Substitutions in a minibinder against a FeoA-like domain

The target is a bacterial ferrous iron transporter FeoA-like domain-containing protein, and the sequence used here may cover only one domain of it. The site combines a helical surface with an adjacent stretch of β-strand, and it has hydrophobic side chains bordered by charged ones.

Target sequence: MVRTTVSLSELPEGSTATIRDIDSLSPTSQRLLDMGFVPGTSIRAVKKAPMGDPTTFEIRGYQVGLRRSESSLIDVEINPDDR

Starting binder, 94 residues: PPLFSDAELDRAAREAFADVPDADEESRRLLRGIIAFAVDRFARERESPNAESTIQVRQRLGGGVVVLSQITVSSSGGDVSLSVRPEILPPPAQ

In silico complex, binder last:
């Protein structure tokens, strides 16, 4: 099985992935961790705005919109079946 | 310096969910965290004394209740205000 790790900002609409890492150097990252964006958590890209930003993500039973500058702080592993 | 104290953020979350059925401490804590996130985003991105930013969050609560919260951070003349307006949504269509 081949693992594919990408920035959360690159996750295609409709795809599901698992959070693997978050850039801990950004103050924004602490907020995202507090919101449940932690390694091991499943996340789905629900809808991208027409301009490609922001993207609505579903995580831990809630949905929230993140801008690319925020989602790029998080690395995710795409499940092979979501190609 | 922070635009809002921890107590002000906590109060905004509690007041927003005061009348929401099936709200619990976990749901309020998540809302508070998203409010803090919205405030930080606003502070980072504003470029004038008159600005406004809105974020929406949709939470599924126990009992099947879905709440859409609209969080608005705005400034006028350098004075910053925070509004959190919850709306209970009908169950999603399948």

On the target, T28, R31, L32, D34, M35 and E70 lie in helices, E58 and Y62 through L66 lie in strands, and G61 and R67 lie in loops. The binder faces them with its second helix and first strand. All structures and effects on binding described here are inferred by computation, and none has been observed in an experiment. Each design makes a single substitution in the template, meaning the best design so far, and is compared with it.

Design 1. R41Y, in the binder's second helix, is expected to hurt binding severely. In the template, R41 forms a salt bridge with target E70, donates a hydrogen bond to the backbone of target G65, and lies against target R67 despite their shared positive charge. With tyrosine, the binder cannot be placed reliably on the target. A rigid, neutral ring probably cannot reproduce the polar contacts made by the charged tip of arginine. The starting binder remains the template.

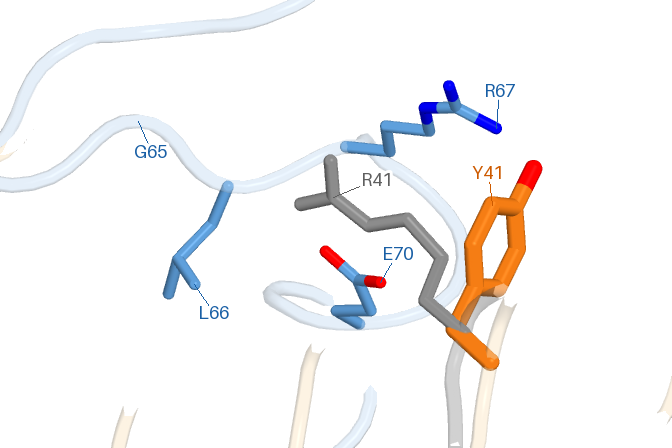
R41Y laid onto the template's pose, with the old side chain in gray, the new one in orange, and target G65, L66, R67 and E70 in blue. These views use one predicted model apiece and draw its polar contacts as dashes; the discussion ignores those that don't recur across predictions.

Design 2. Q56E, in the binder's first strand, is expected to help greatly. Glutamine only grazes target Q63, V64 and G65, and glutamate does the same. The substitution adds a negative charge with almost no change in shape, but no new interaction appears, so the contacts do not explain the gain. This design becomes the template.

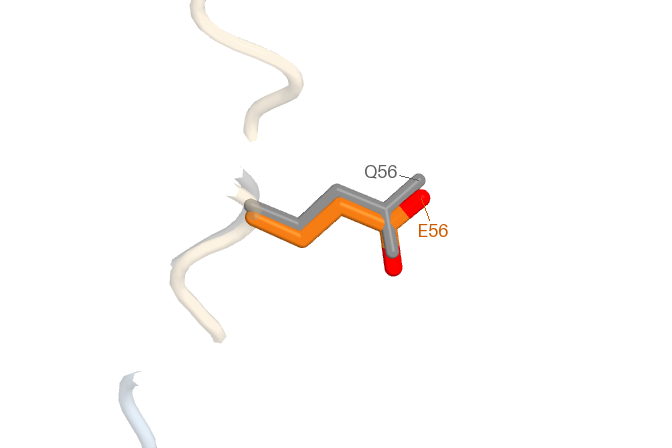
Q56E, with no target residue near enough to be drawn.

Design 3. R41L puts leucine in the second helix and is expected to hurt badly. The model no longer settles on a dependable binding arrangement. Leucine suits a helix, but its side chain can neither pair with target E70 nor hydrogen bond to the backbone of target G65. Together with the tyrosine result, this suggests that hydrophobic bulk cannot replace the reach, charge and hydrogen bonding of arginine. The template keeps R41.

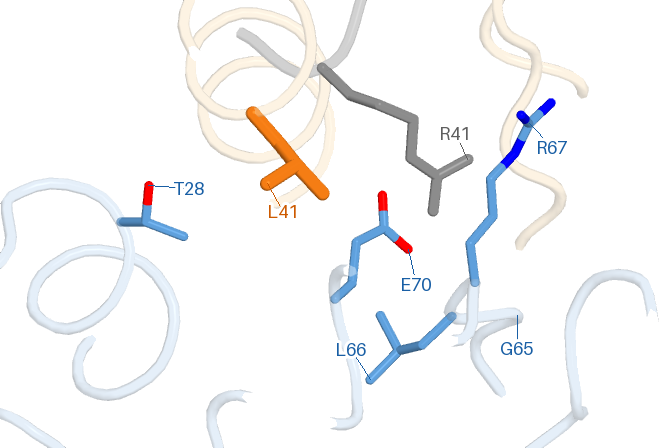
R41L, shown with target T28, G65, L66, R67 and E70.

Design 4. F37A, one helical turn earlier in the binder, is expected to hurt by a wide margin. The template's phenylalanine sits against target L32, M35 and L66 and also touches target R31 and E70, so it spans the helical and strand parts of the site. The alanine variant has no well-defined position on the target. Cutting the ring back to a methyl group probably leaves the hydrophobic center of the site unfilled. F37 is retained.

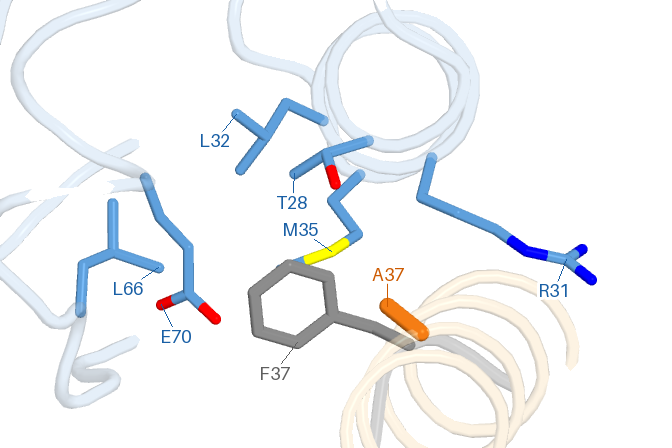
F37A laid onto the template's pose, with target T28, R31, L32, M35, L66 and E70.

Design 5. In the first strand, I55L is expected to help. Both side chains rest on target V64, and binder Q59 now also meets target Y62. Leucine has the size and hydrophobic character of isoleucine but branches one carbon farther from the backbone, which may let the strand fit more comfortably against the target. The template now carries Q56E and I55L.

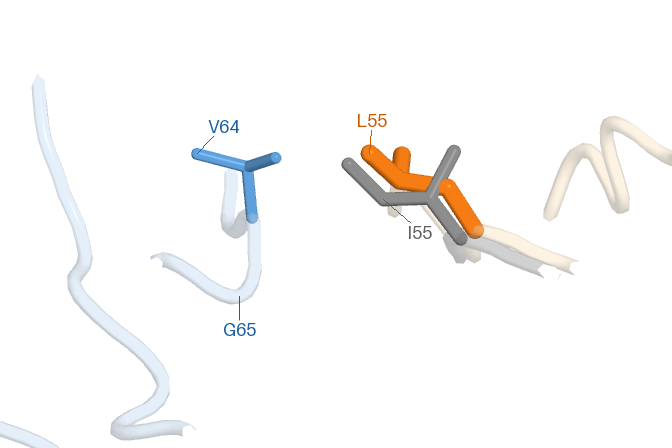
I55L beside target V64 and G65.

Design 6. R44H, in the second helix, is expected to hurt. Arginine here makes a hydrogen bond to target T28 and a salt bridge with target E70, whereas histidine holds no consistent contact with the target. Histidine is shorter and mostly uncharged at neutral pH, which probably accounts for both losses. The cost is smaller than that of either substitution at binder position 41, and R44 stays.

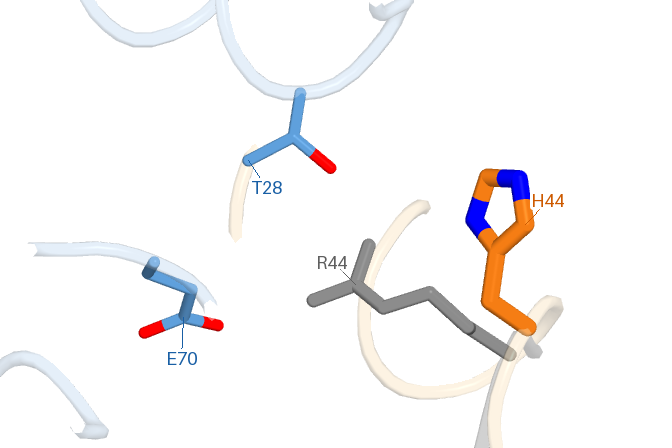
R44H with target T28 and E70.

Design 7. R60K, in the first strand, is expected to make little difference. The backbone hydrogen bond to target G61 persists, while the salt bridge with target E58 disappears, as does the contact between binder Q59 and target Y62. Neither lost interaction therefore appears to contribute much. The backbone bond, by its nature, is available to lysine as well as arginine. The template is unchanged.

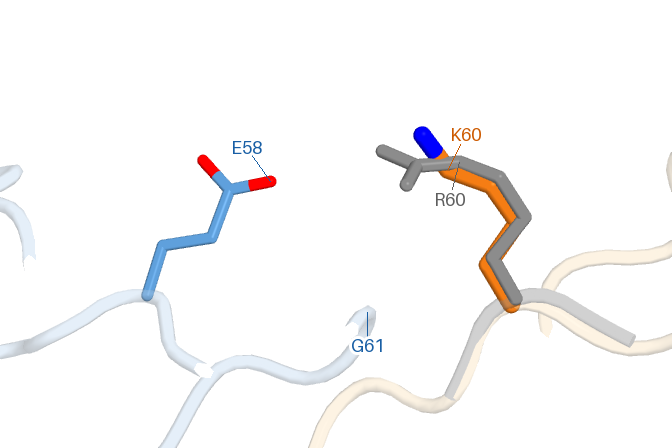
R60K with target E58 and G61.

Design 8. At binder position 37, F37D is expected to hurt severely. The ring's contacts with target L32, M35, L66 and their neighbors give way to a complex that cannot be modelled with confidence. Aspartate is small and charged, and burying it on a hydrophobic surface would be costly. Since alanine also fares very poorly, loss of the large nonpolar side chain may be explanation enough. The template keeps F37.

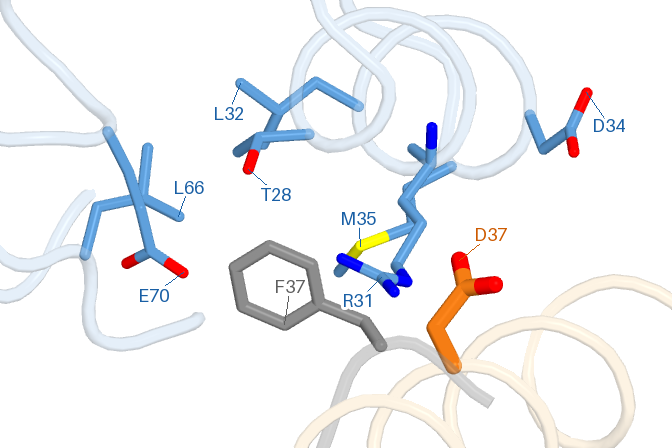
F37D among target T28, R31, L32, D34, M35, L66 and E70.

Design 9. With R58K, in the first strand, binding is expected to stay about the same. Arginine and lysine make the same backbone hydrogen bond to target Q63, of the kind that joins neighboring strands. This position thus seems to act mainly through its backbone. Binder Q59 again loses touch with target Y62 at no evident cost. The substitution is not carried forward.

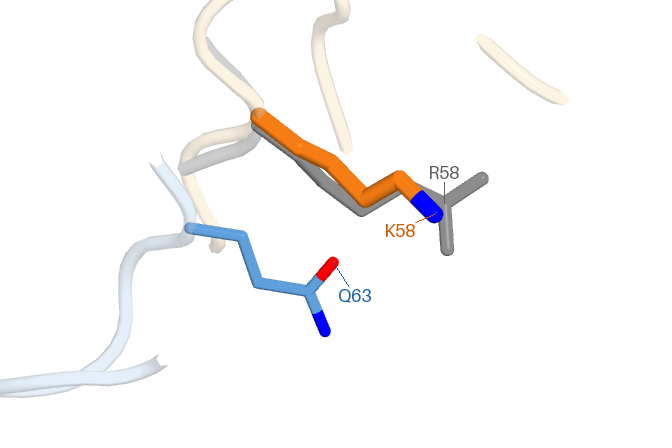
R58K next to target Q63.

Design 10. E56W, also in the first strand, is expected to be roughly neutral. Tryptophan, like glutamate, only brushes target Q63, V64 and G65. Because a large uncharged ring does as well as a small acid, negative charge alone is an unlikely explanation for the gain in design 2. Why both outperform glutamine is not apparent from the contacts. E56 remains in the template.

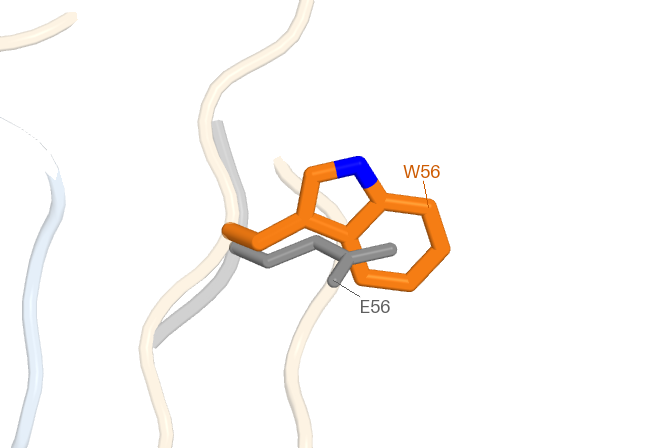
E56W, with no target residue close enough to appear.

Design 11. G33F, in the second helix, is expected to help. Glycine scarcely reaches target M35, while phenylalanine lies against target D34. The contact between binder Q59 and target Y62 is lost. The benefit may come from covering more of the target's helix, from replacing a flexible glycine that tends to destabilize helices, or from both. G33F joins Q56E and I55L in the template.

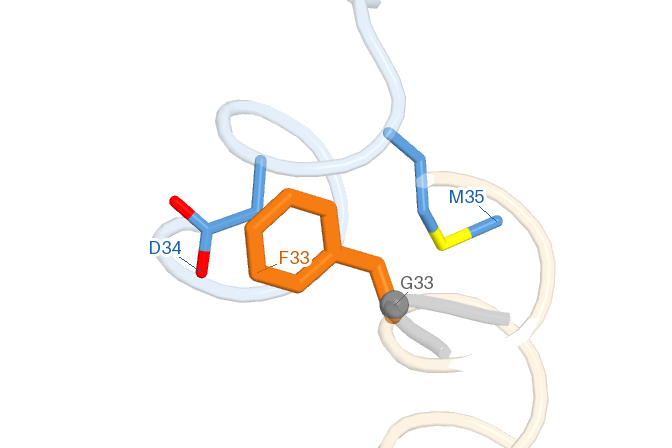
G33F with target D34 and M35.

Design 12. R60K, now made in the template that contains F33, is expected to have little effect. Lysine keeps the backbone hydrogen bond to target G61 but gives up arginine's packing against that residue and its salt bridge with target E58. The agreement with design 7 supports the inference that this salt bridge is dispensable. The template retains R60.

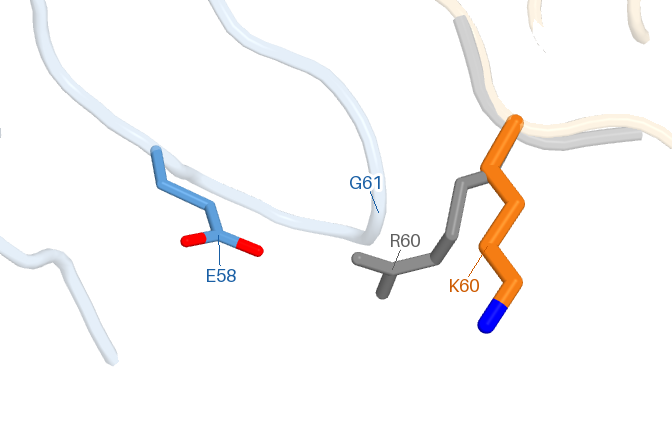
R60K, drawn alongside target E58 and G61.

Design 13. In the second helix, F33D is expected to leave binding much as it is. Aspartate still lies against target D34, although this brings like charges close together. Tolerance of such a different side chain suggests that the gain in design 11 does not depend on an aromatic ring, and that simply having a side chain in place of glycine matters more. F33 is kept.

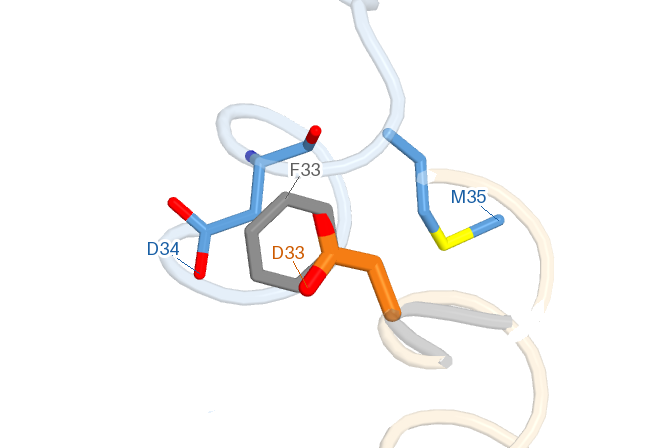
F33D beside target D34 and M35.

Design 14. No appreciable change is expected from F33Y. Tyrosine rests on target D34 as phenylalanine does, and its hydroxyl adds no hydrogen bond to the target in the model. The similar showing of phenylalanine, aspartate and tyrosine fits a partly exposed position at the rim of the interface. The template stays as it is.

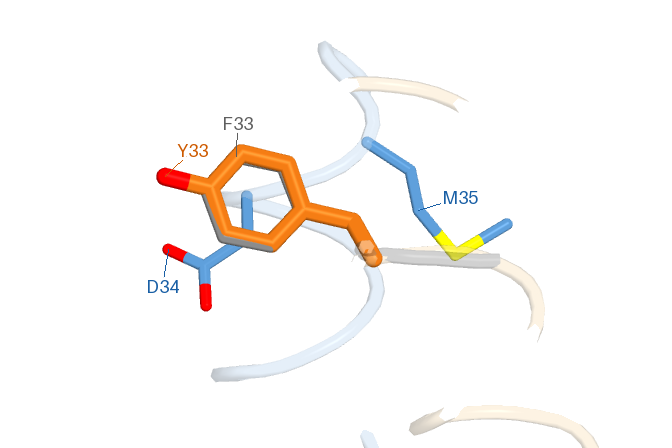
F33Y near target D34 and M35.

Design 15. L30I, in the second helix, is expected to hurt. Leucine touches both target M35 and Y62, but isoleucine reaches only Y62. Binder V57 and Q59 gain contacts with target Y62, evidently without making up the difference. Branching next to the backbone may keep isoleucine away from target M35, and it is also less favorable in a helix. L30 is retained.

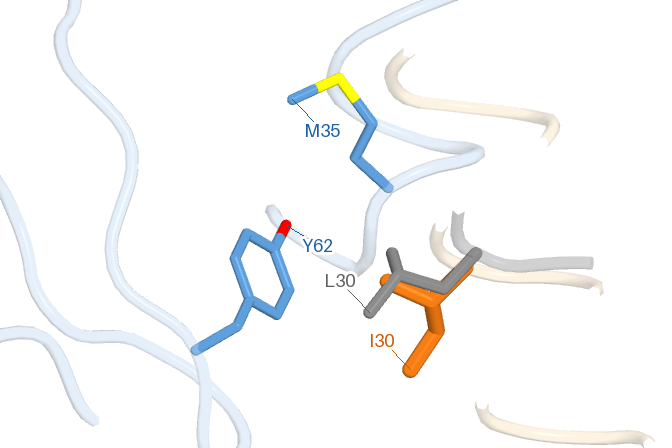
L30I with target M35 and Y62.

Design 16. D40W, farther along the same helix, is expected to hurt. Aspartate forms a salt bridge with target R31. Tryptophan instead lies against target P27 and R31 and hydrogen bonds to target T28. Elsewhere, binder A36 loses its contact with target R31, and binder R44 loses its salt bridge with target E70. The bulky ring probably disturbs its neighbors, and its new contacts do not seem to repay the lost charge pairs. D40 stays.

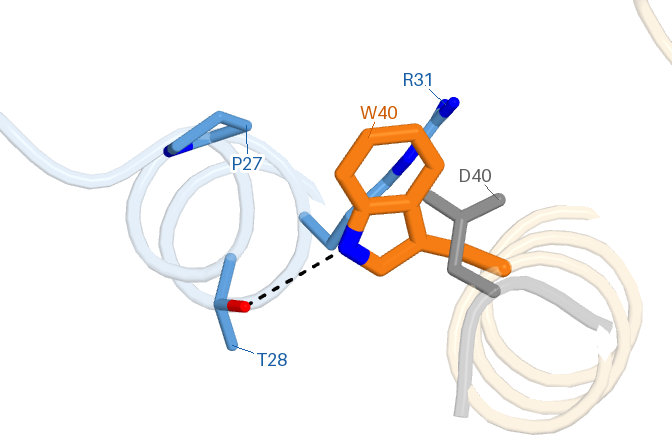
D40W with target P27, T28 and R31.

The best design overall is design 11, which carries G33F, I55L and Q56E. It is predicted to bind far better than the starting binder, and its interface is modelled with confidence.

Final binder: PPLFSDAELDRAAREAFADVPDADEESRRLLRFIIAFAVDRFARERESPNAESTLEVRQRLGGGVVVLSQITVSSSGGDVSLSVRPEILPPPAQ

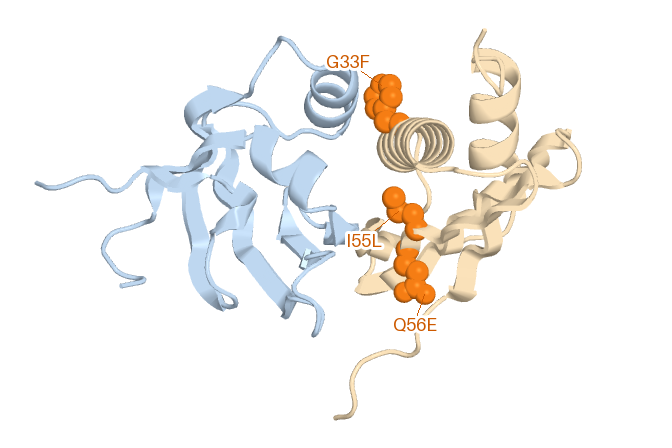
The whole final complex, with the target in pale blue, the binder in pale orange, and the side chains that differ from the start as orange spheres.

For this target, the predictions favor a binder helix that covers the hydrophobic center of the site and pairs with the charges around it. Binder F37 and R41 are the most sensitive of the positions tested. Position 37 calls for a large nonpolar side chain against target L32, M35 and L66, and position 41 for an arginine that reaches target E70 and the backbone of target G65. They are supported by binder L30 on target M35 and Y62, binder D40 opposite target R31, and binder R44 at target T28 and E70. At binder position 33, each side chain tried is favored over glycine.

Along the binder's first strand, the modelled interface keeps backbone hydrogen bonds from positions 58 and 60 to target Q63 and G61, with arginine or lysine serving about equally. Leucine is preferred to isoleucine at binder position 55, against target V64. Glutamate or tryptophan is preferred to glutamine at binder position 56, for reasons the contacts leave open. The changes to avoid in the binder, according to the predictions, are a small or acidic residue at 37, tyrosine or leucine at 41, histidine at 44, isoleucine at 30, and a bulky ring at 40 that gains contact at the expense of salt bridges.